Mutating a minibinder against bacterial arsenate reductase

The target was a bacterial arsenate reductase (glutaredoxin).

Target sequence: MQDIQIWHNQNCSKSQDAMALLDMKDIKAKVRNYLEDSPTKAELKDVLKKLNIKAKELIRDNEELYVTLDLENENDEEKLIDIMVQNPILIQRPIIIKGQKAVIARPIENLKELLNEF

Starting minibinder sequence: SRERLRRAIRDFRAELAQYAGDPEARRYVRKMDELADELDRLDPADTVGFAQLAGLFRRIMAFAEEDVLEKQ

Folding the sequences together gives this model.
Amino acid sequence: MQDIQIWHNQNCSKSQDAMALLDMKDIKAKVRNYLEDSPTKAELKDVLKKLNIKAKELIRDNEELYVTLDLENENDEEKLIDIMVQNPILIQRPIIIKGQKAVIARPIENLKELLNEF
Amino acid sequence: SRERLRRAIRDFRAELAQYAGDPEARRYVRKMDELADELDRLDPADTVGFAQLAGLFRRIMAFAEEDVLEKQ
């Protein structure tokens, strides 16, 4: 059985939806409270590869810091990753990691598809 | 209100049980039994655990409404 990890925010409704779906399917996921236990640069690079997206696509564009740091106009991949390491609130949630694949459960159907893979 | 949650779980279980021919309904019935059992084991003083369990029930009920009840 593959290990499943979720990068979780307790105050986020979408993150709680993902947790409930995992519970419904009797999956004991490893919970990463990523705002308290911040991802390393290596972990962020790994999750971006599994998501198959660019760093800017992982950044929450509705955060005040997105505007303050002018991230819309920042295109340096390494700099964007460093900014997320320094400011974990910018990281989109929830992220569910299953083996070599990951999804952002926005919408929840992304998680349903990941869990129904075979 | 622990008693209110227990009653809500019981009532929703009974609604799902009407569709016992549906494998998904049977799966959700088993899940309702698990939630009820977890509620019965919960320390009465654990208000955080109670809130978490109530939230979990609400979200699973929404999944069951979509997966079972809406197709009736």

Every structure and every shift in binding described here came from computation, not from experiment.

We began with p.Lys31Trp, in the binder's second helix. In the starting design, our first parent, Lys31 formed salt bridges with the target's Asp23 and Asp26, hydrogen-bonded to the Asp23 backbone, and rested against Asp23 and Met24. The modelled interaction got much weaker. The candidate could not be placed reliably on the target, probably because a bulky, neutral ring cannot stand in for a positive charge between carboxylates.

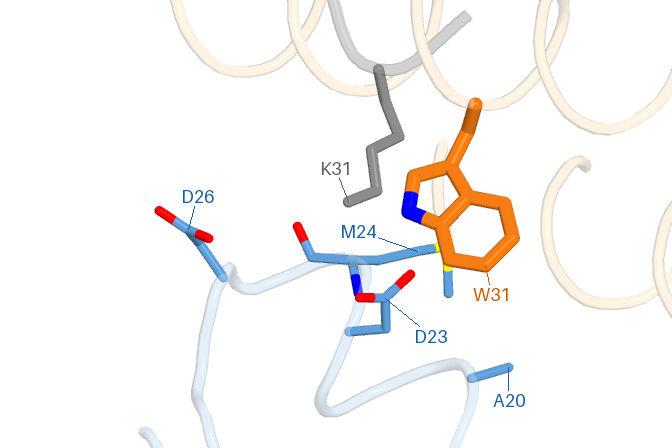
The binder's p.Lys31Trp, with the old side chain in gray, the new one in orange, and target residues Ala20, Asp23, Met24 and Asp26 in blue. The close-ups each come from a single predicted structure, whose polar contacts are dashed; a bond that most other predictions lack is treated as absent in the text.

Next came p.Arg59Gln, in the third helix. The binder's Arg59 lay along the target's Gln16 and Ala20 and made a salt bridge with Asp17. This candidate badly underperformed the parent in silico, and no dependable binding arrangement emerged. Glutamine is polar, but it presumably lacked the reach and the charged guanidinium tip that suited this spot.

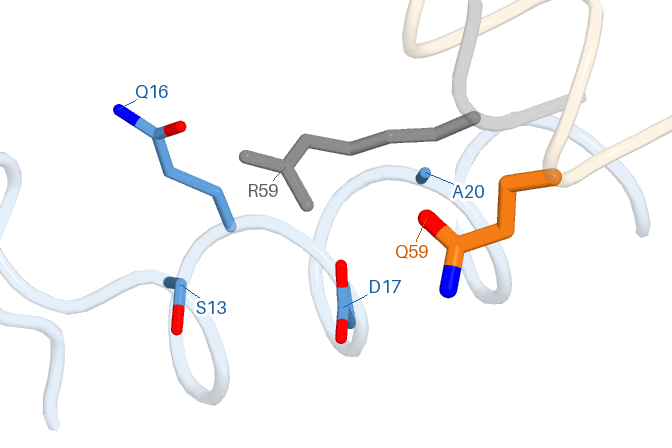
The binder's p.Arg59Gln beside target residues Ser13, Gln16, Asp17 and Ala20.

With p.Arg59Leu, a hydrophobic side chain replaced the same arginine over the target's Gln16, Asp17 and Ala20. The modelled interface deteriorated sharply, leaving the binder's position uncertain. Leucine could in principle cover an alanine, but it offers an aspartate nothing, so nonpolar contact alone seemed insufficient.

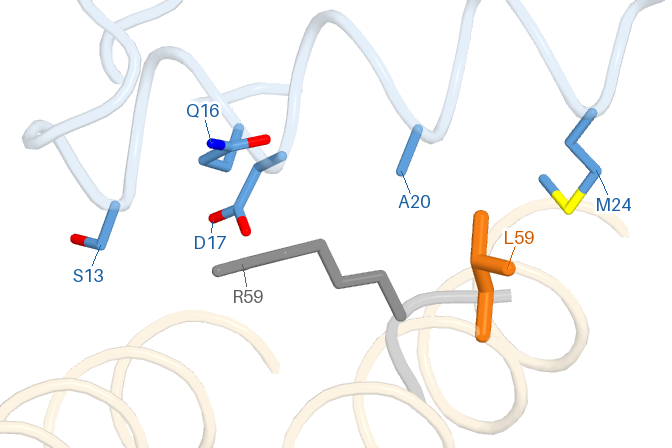
The binder's p.Arg59Leu with target residues Ser13, Gln16, Asp17, Ala20 and Met24.

The mutation p.Arg7Ala took us to the binder's first helix, where Arg7 had no lasting contact with the target. The modelled interaction was essentially unchanged, and the parent stayed. Alanine made no steady contact either, which suggested that this side chain had little part in recognition.

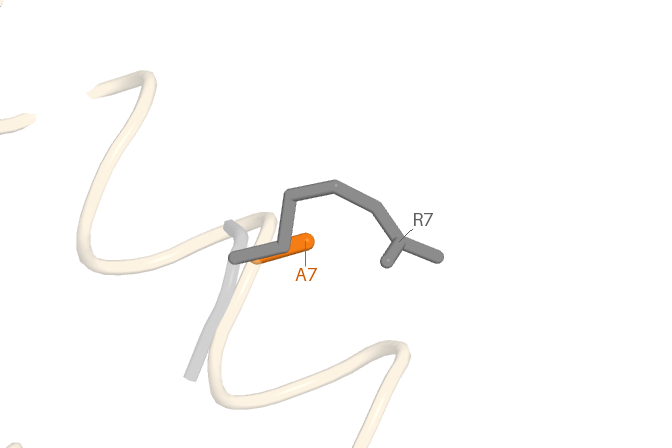
The binder's p.Arg7Ala, with no target residue near enough to draw.

Back in the third helix, p.Arg59Lys exchanged one positive residue for another at the site touching the target's Gln16, Asp17 and Ala20. Was keeping the charge enough? The modelled interaction became far weaker, with no trustworthy placement. Lysine is shorter and ends in a compact amine, whereas arginine spreads its hydrogen-bond donors across a flat group. That geometry apparently mattered along with the charge.

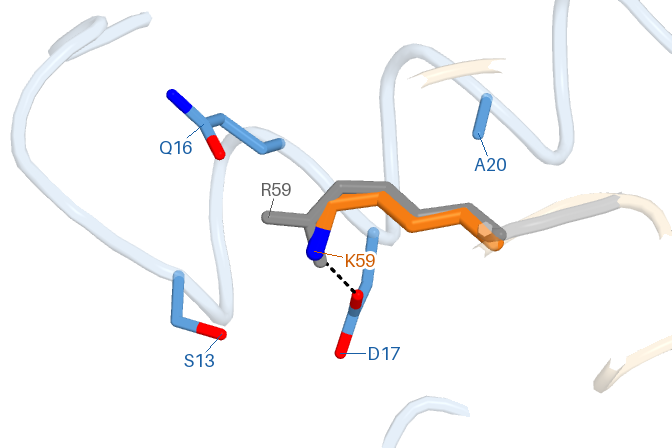
The binder's p.Arg59Lys near target residues Ser13, Gln16, Asp17 and Ala20.

In the second helix, p.Arg27Leu replaced a binder arginine that leaned on the target's Met24. The candidate performed about as well as the parent in silico and was not kept. Leu27 only grazed Met24, so close packing from this position appeared dispensable.

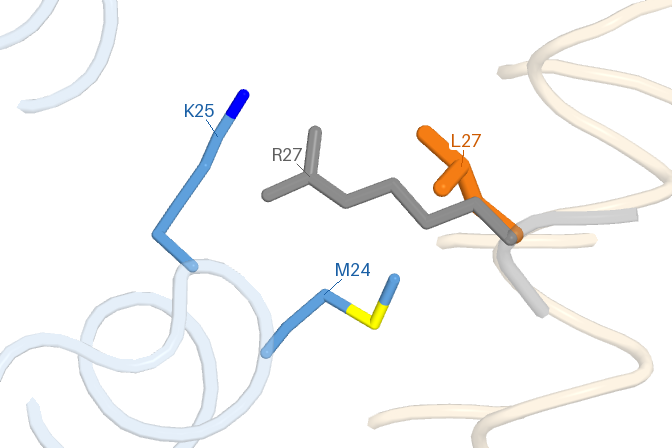
The binder's p.Arg27Leu with target residues Met24 and Lys25.

The mutation p.Lys31Met put a similarly long, flexible side chain in place of the lysine that paired with the target's Asp23 and Asp26 and touched Met24. The modelled interface deteriorated severely, and the binder had no well-defined position. Since methionine roughly preserves lysine's shape, the missing ammonium group was the likely cause.

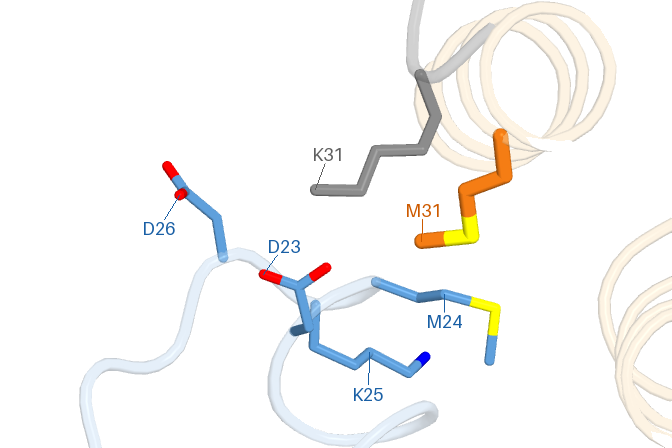
The binder's p.Lys31Met alongside target residues Asp23, Met24, Lys25 and Asp26.

Then p.Glu66Asp shortened an acidic side chain in the binder's third helix, where Glu66 sat near another negative charge, the target's Glu109. The modelled interaction stayed about the same, so the parent remained. Asp66 had no persistent target contact. The like charges had separated without benefit, suggesting that their repulsion had cost little.

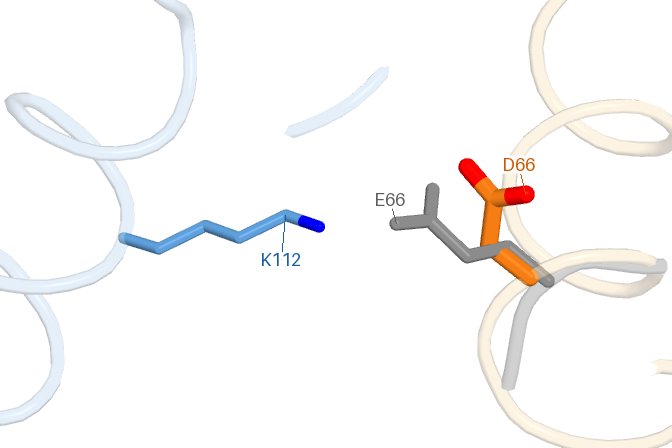
The binder's p.Glu66Asp with target residue Lys112.

With p.Lys31Asn, a short polar amide replaced the lysine that engaged the target's Asp23, Met24 and Asp26. In silico, the candidate underperformed by a wide margin and gave no credible complex. Asparagine can donate hydrogen bonds, but without lysine's length or charge it probably could not span the aspartates.

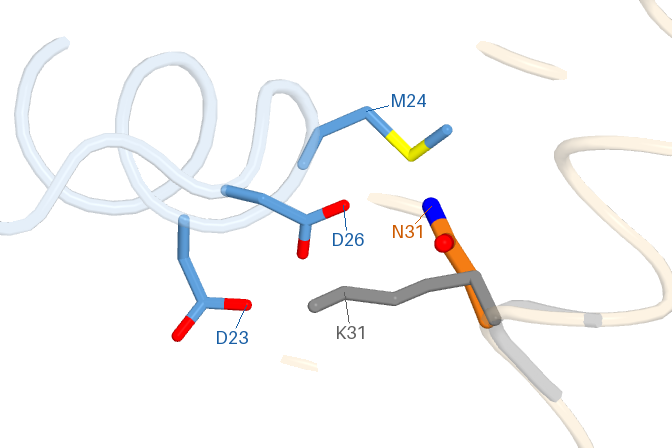
The p.Lys31Asn variant laid onto the parent's pose, with target residues Asp23, Met24 and Asp26.

The mutation p.Leu56Trp enlarged a third-helix residue that nestled against the target's Ala20 and Asp23. A much weaker modelled interaction followed, and the new contacts could not be assigned reliably. Packing against an alanine brings helices close together, so there may have been no room for an indole ring.

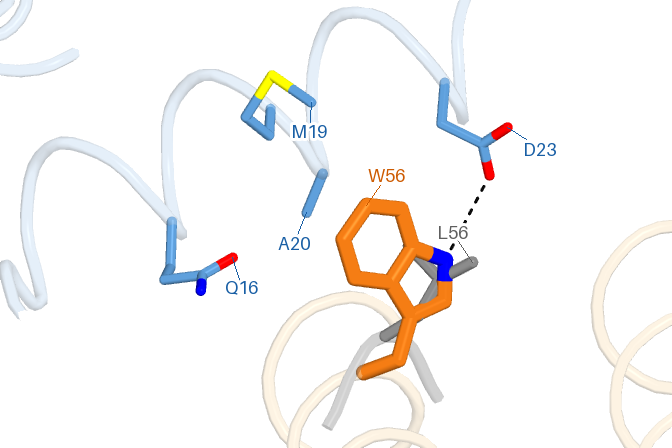
The binder's p.Leu56Trp among target residues Gln16, Met19, Ala20 and Asp23.

Next, p.Arg27Glu reversed the charge of the second-helix arginine that rested on the target's Met24. The modelled interface improved, and this candidate became the parent. Glu27 itself only brushed Met24, but the binder's Arg30 gained a salt bridge with the target's Asp26, and its Ile60 now packed against Met24. Leucine at position 27 had made no difference, so simply removing arginine was an unlikely explanation. Perhaps the glutamate helped to orient Arg30, about one helical turn away.

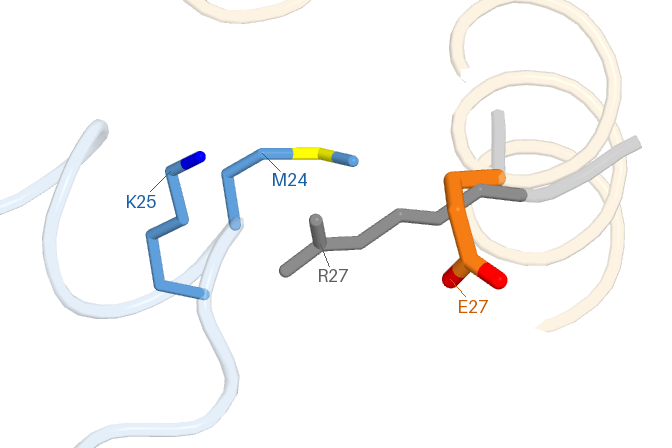
The binder's p.Arg27Glu with target residues Met24 and Lys25.

On that parent, p.Ala8Ser added a hydroxyl to a first-helix residue with no regular target partner. The modelled interaction held level, and the mutation was not carried forward. Serine likewise found no partner, as seemed reasonable for a small change away from the interface.

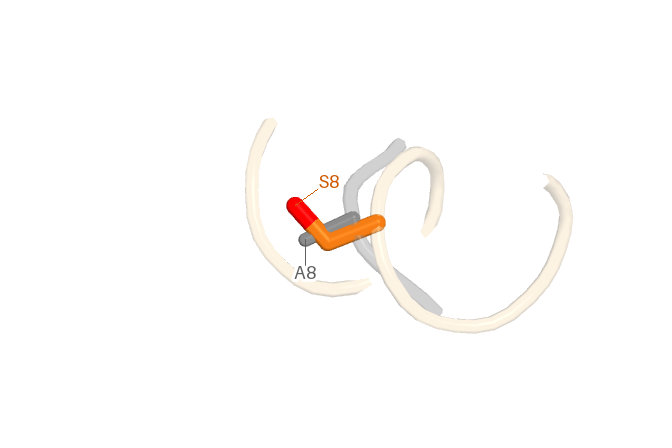
The binder's p.Ala8Ser, with no target residue within drawing distance.

The mutation p.Ile60Leu swapped the third-helix isoleucine, now lying against the target's Met24, for its isomer. The modelled interaction got dramatically weaker, and no reliable docking remained. The two residues share size and hydrophobicity but branch at different carbons. That pointed to a need for a particular shape, although the contacts did not explain so large a loss.

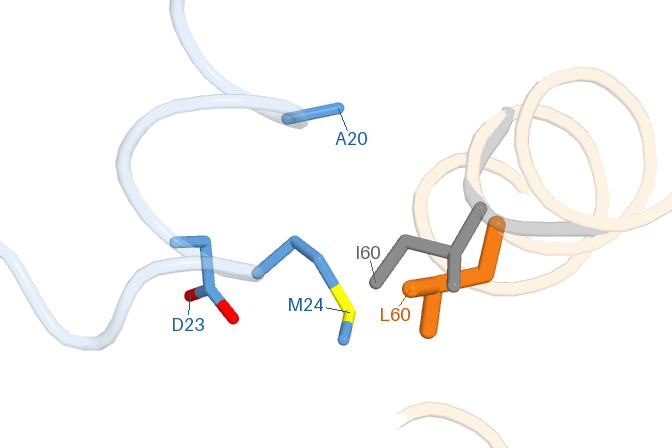
The p.Ile60Leu variant superimposed on the parent's pose, with target residues Ala20, Asp23 and Met24.

We then met p.Lys31Met again, this time alongside Glu27. Lys31 still bridged the target's Asp23 and Asp26, though the binder's Arg30 now shared Asp26. The candidate greatly underperformed its parent in silico and could not be positioned with confidence. The neighbouring arginine apparently could not cover for the lost lysine.

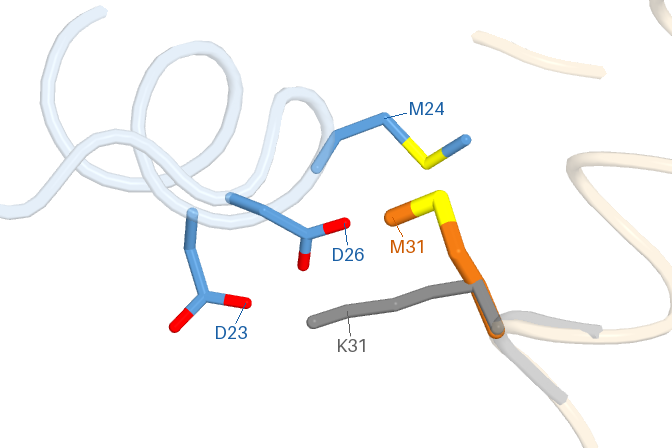
The p.Lys31Met variant laid onto the Glu27 parent's pose, with target residues Asp23, Met24 and Asp26.

With p.Ile60Tyr, an aromatic ring replaced the binder isoleucine touching the target's Met24. The modelled interface deteriorated, though less than it had with leucine. The placement was again uncertain. Tyrosine may have fitted poorly in a space suited to isoleucine, but why it cost less than leucine was unclear.

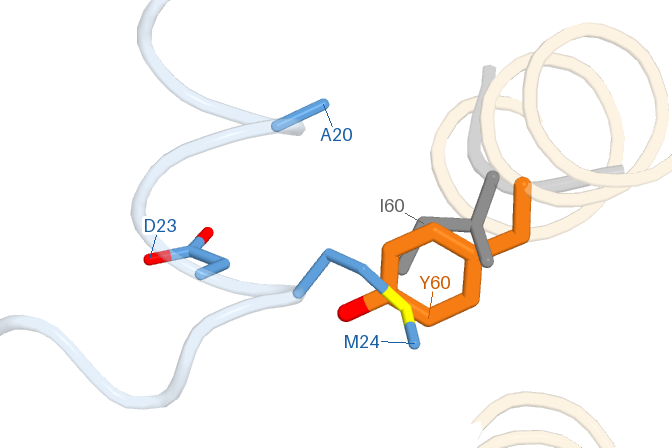
The binder's p.Ile60Tyr beside target residues Ala20, Asp23 and Met24.

The mutation p.Lys31Leu set a branched hydrocarbon where lysine had met the target's Asp23, Met24 and Asp26. The modelled interaction was far weaker, with no convincing bound arrangement. Whatever leucine might have offered Met24, it presumably left the aspartates without their positive partner, like the other neutral replacements here.

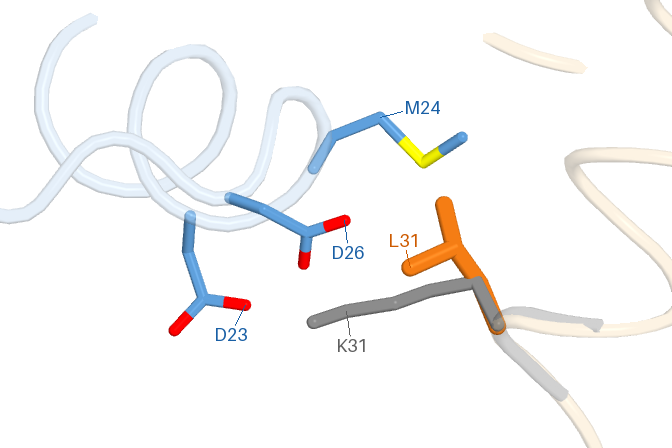
The p.Lys31Leu variant overlaid on the parent's pose, with target residues Asp23, Met24 and Asp26.

Near the end of the binder's third helix, p.Glu70Ala removed an acidic side chain that had no sustained contact with the target. This candidate outperformed the parent in silico and took its place. Ala70 made no steady contact either, but the binder's Glu66 no longer sat close to the target's Glu109. Separating that pair had not helped before, so the contacts left the gain unexplained. Less negative charge near an acidic surface, or alanine's preference for helices, may have contributed.

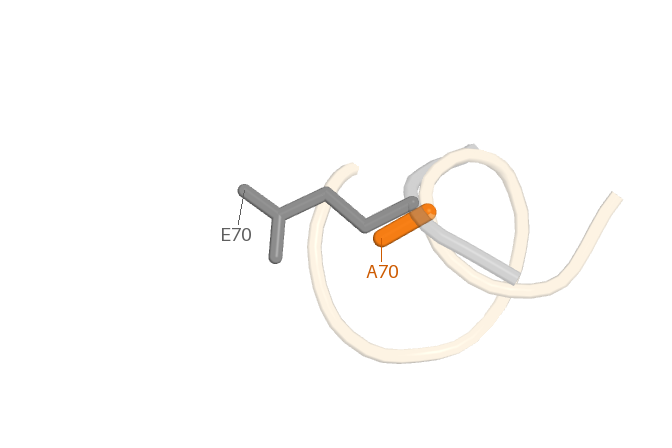
The binder's p.Glu70Ala, with no target residue close enough to show.

With Glu27 and Ala70 in place, p.Tyr28Trp enlarged a second-helix aromatic residue that pressed against the target's Met24. The modelled interface deteriorated steeply, and the binder's location became unreliable. Methionine often packs well against aromatic rings, but the wider indole may have crowded this site.

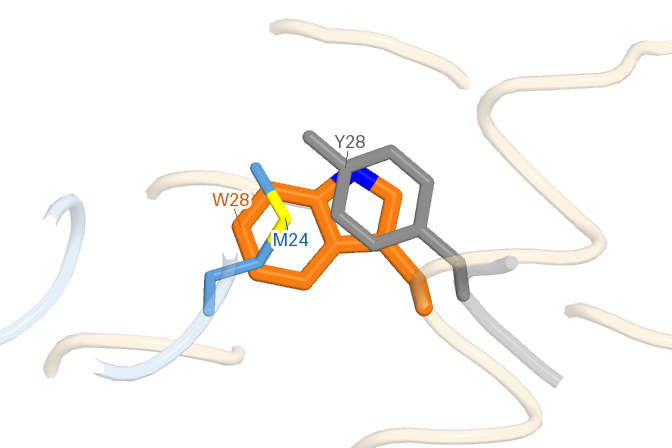
The binder's p.Tyr28Trp next to target residue Met24.

Farther along the second helix, p.Glu38Arg reversed the charge of a binder residue with no stable target contact. The modelled interaction got much stronger, and the mutation was kept. Arg38 formed a salt bridge with the target's Asp23, while the binder's Lys31 stopped packing against that aspartate but retained its polar bonds to it. Like charges also drew together, the binder's Glu34 near Asp23 and its Glu66 once more near the target's Glu109. A long, positive side chain reaching the acidic patch probably outweighed those costs.

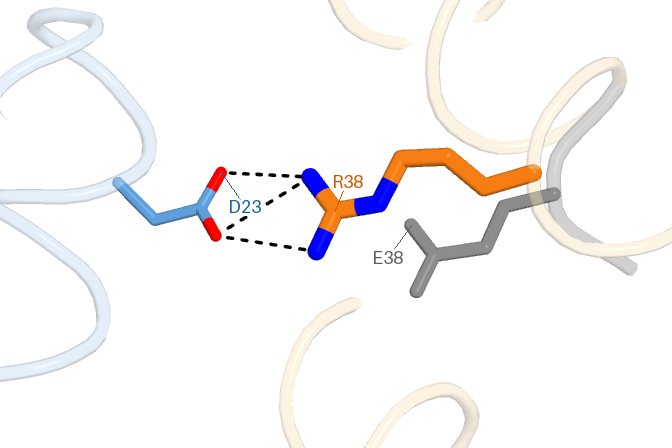
The binder's p.Glu38Arg with target residue Asp23.

The best design overall was therefore p.Arg27Glu + p.Glu38Arg + p.Glu70Ala. It far outperformed the starting design in silico, and its interface was predicted with confidence.

Final sequence: SRERLRRAIRDFRAELAQYAGDPEAREYVRKMDELADRLDRLDPADTVGFAQLAGLFRRIMAFAEEDVLAKQ

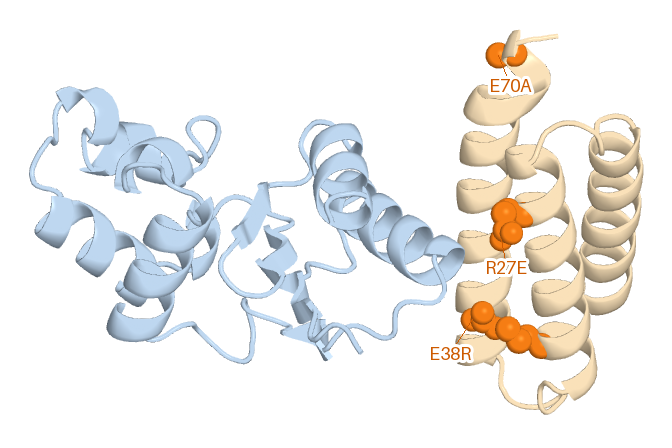
The whole final complex, with the target in pale blue, the binder in pale orange, and side chains that differ from the start as orange spheres.

So what did this target want from a binder? The predictions favored positive side chains facing its aspartates. On the binder's second helix, Lys31 bridged Asp23 and Asp26, supported by Arg38 at Asp23 and Arg30 at Asp26. On the third helix, Arg59 paired with Asp17 and, in the final design, also hydrogen-bonded to the target's Ser13. The binder's Asp67 paired with the target's Lys112, though its contribution was never tested.

The predictions also favored closely fitted packing over the target's Ala20, Leu21 and Met24. The binder's Leu56 covered Ala20, its Tyr28 and Ile60 met Met24, and its Phe63, which was never varied, lay across Asp17, Ala20 and Leu21. Outside that core, glutamate at binder position 27 and alanine at 70 were preferred, apparently for indirect reasons.

The changes to avoid in the binder, on these predictions, were neutral residues at 31, larger rings at 28, 56 or 60, and even such conservative swaps as lysine for Arg59 or leucine for Ile60. The favored design left that core intact and brought additional positive charge to the target's aspartates from its edge.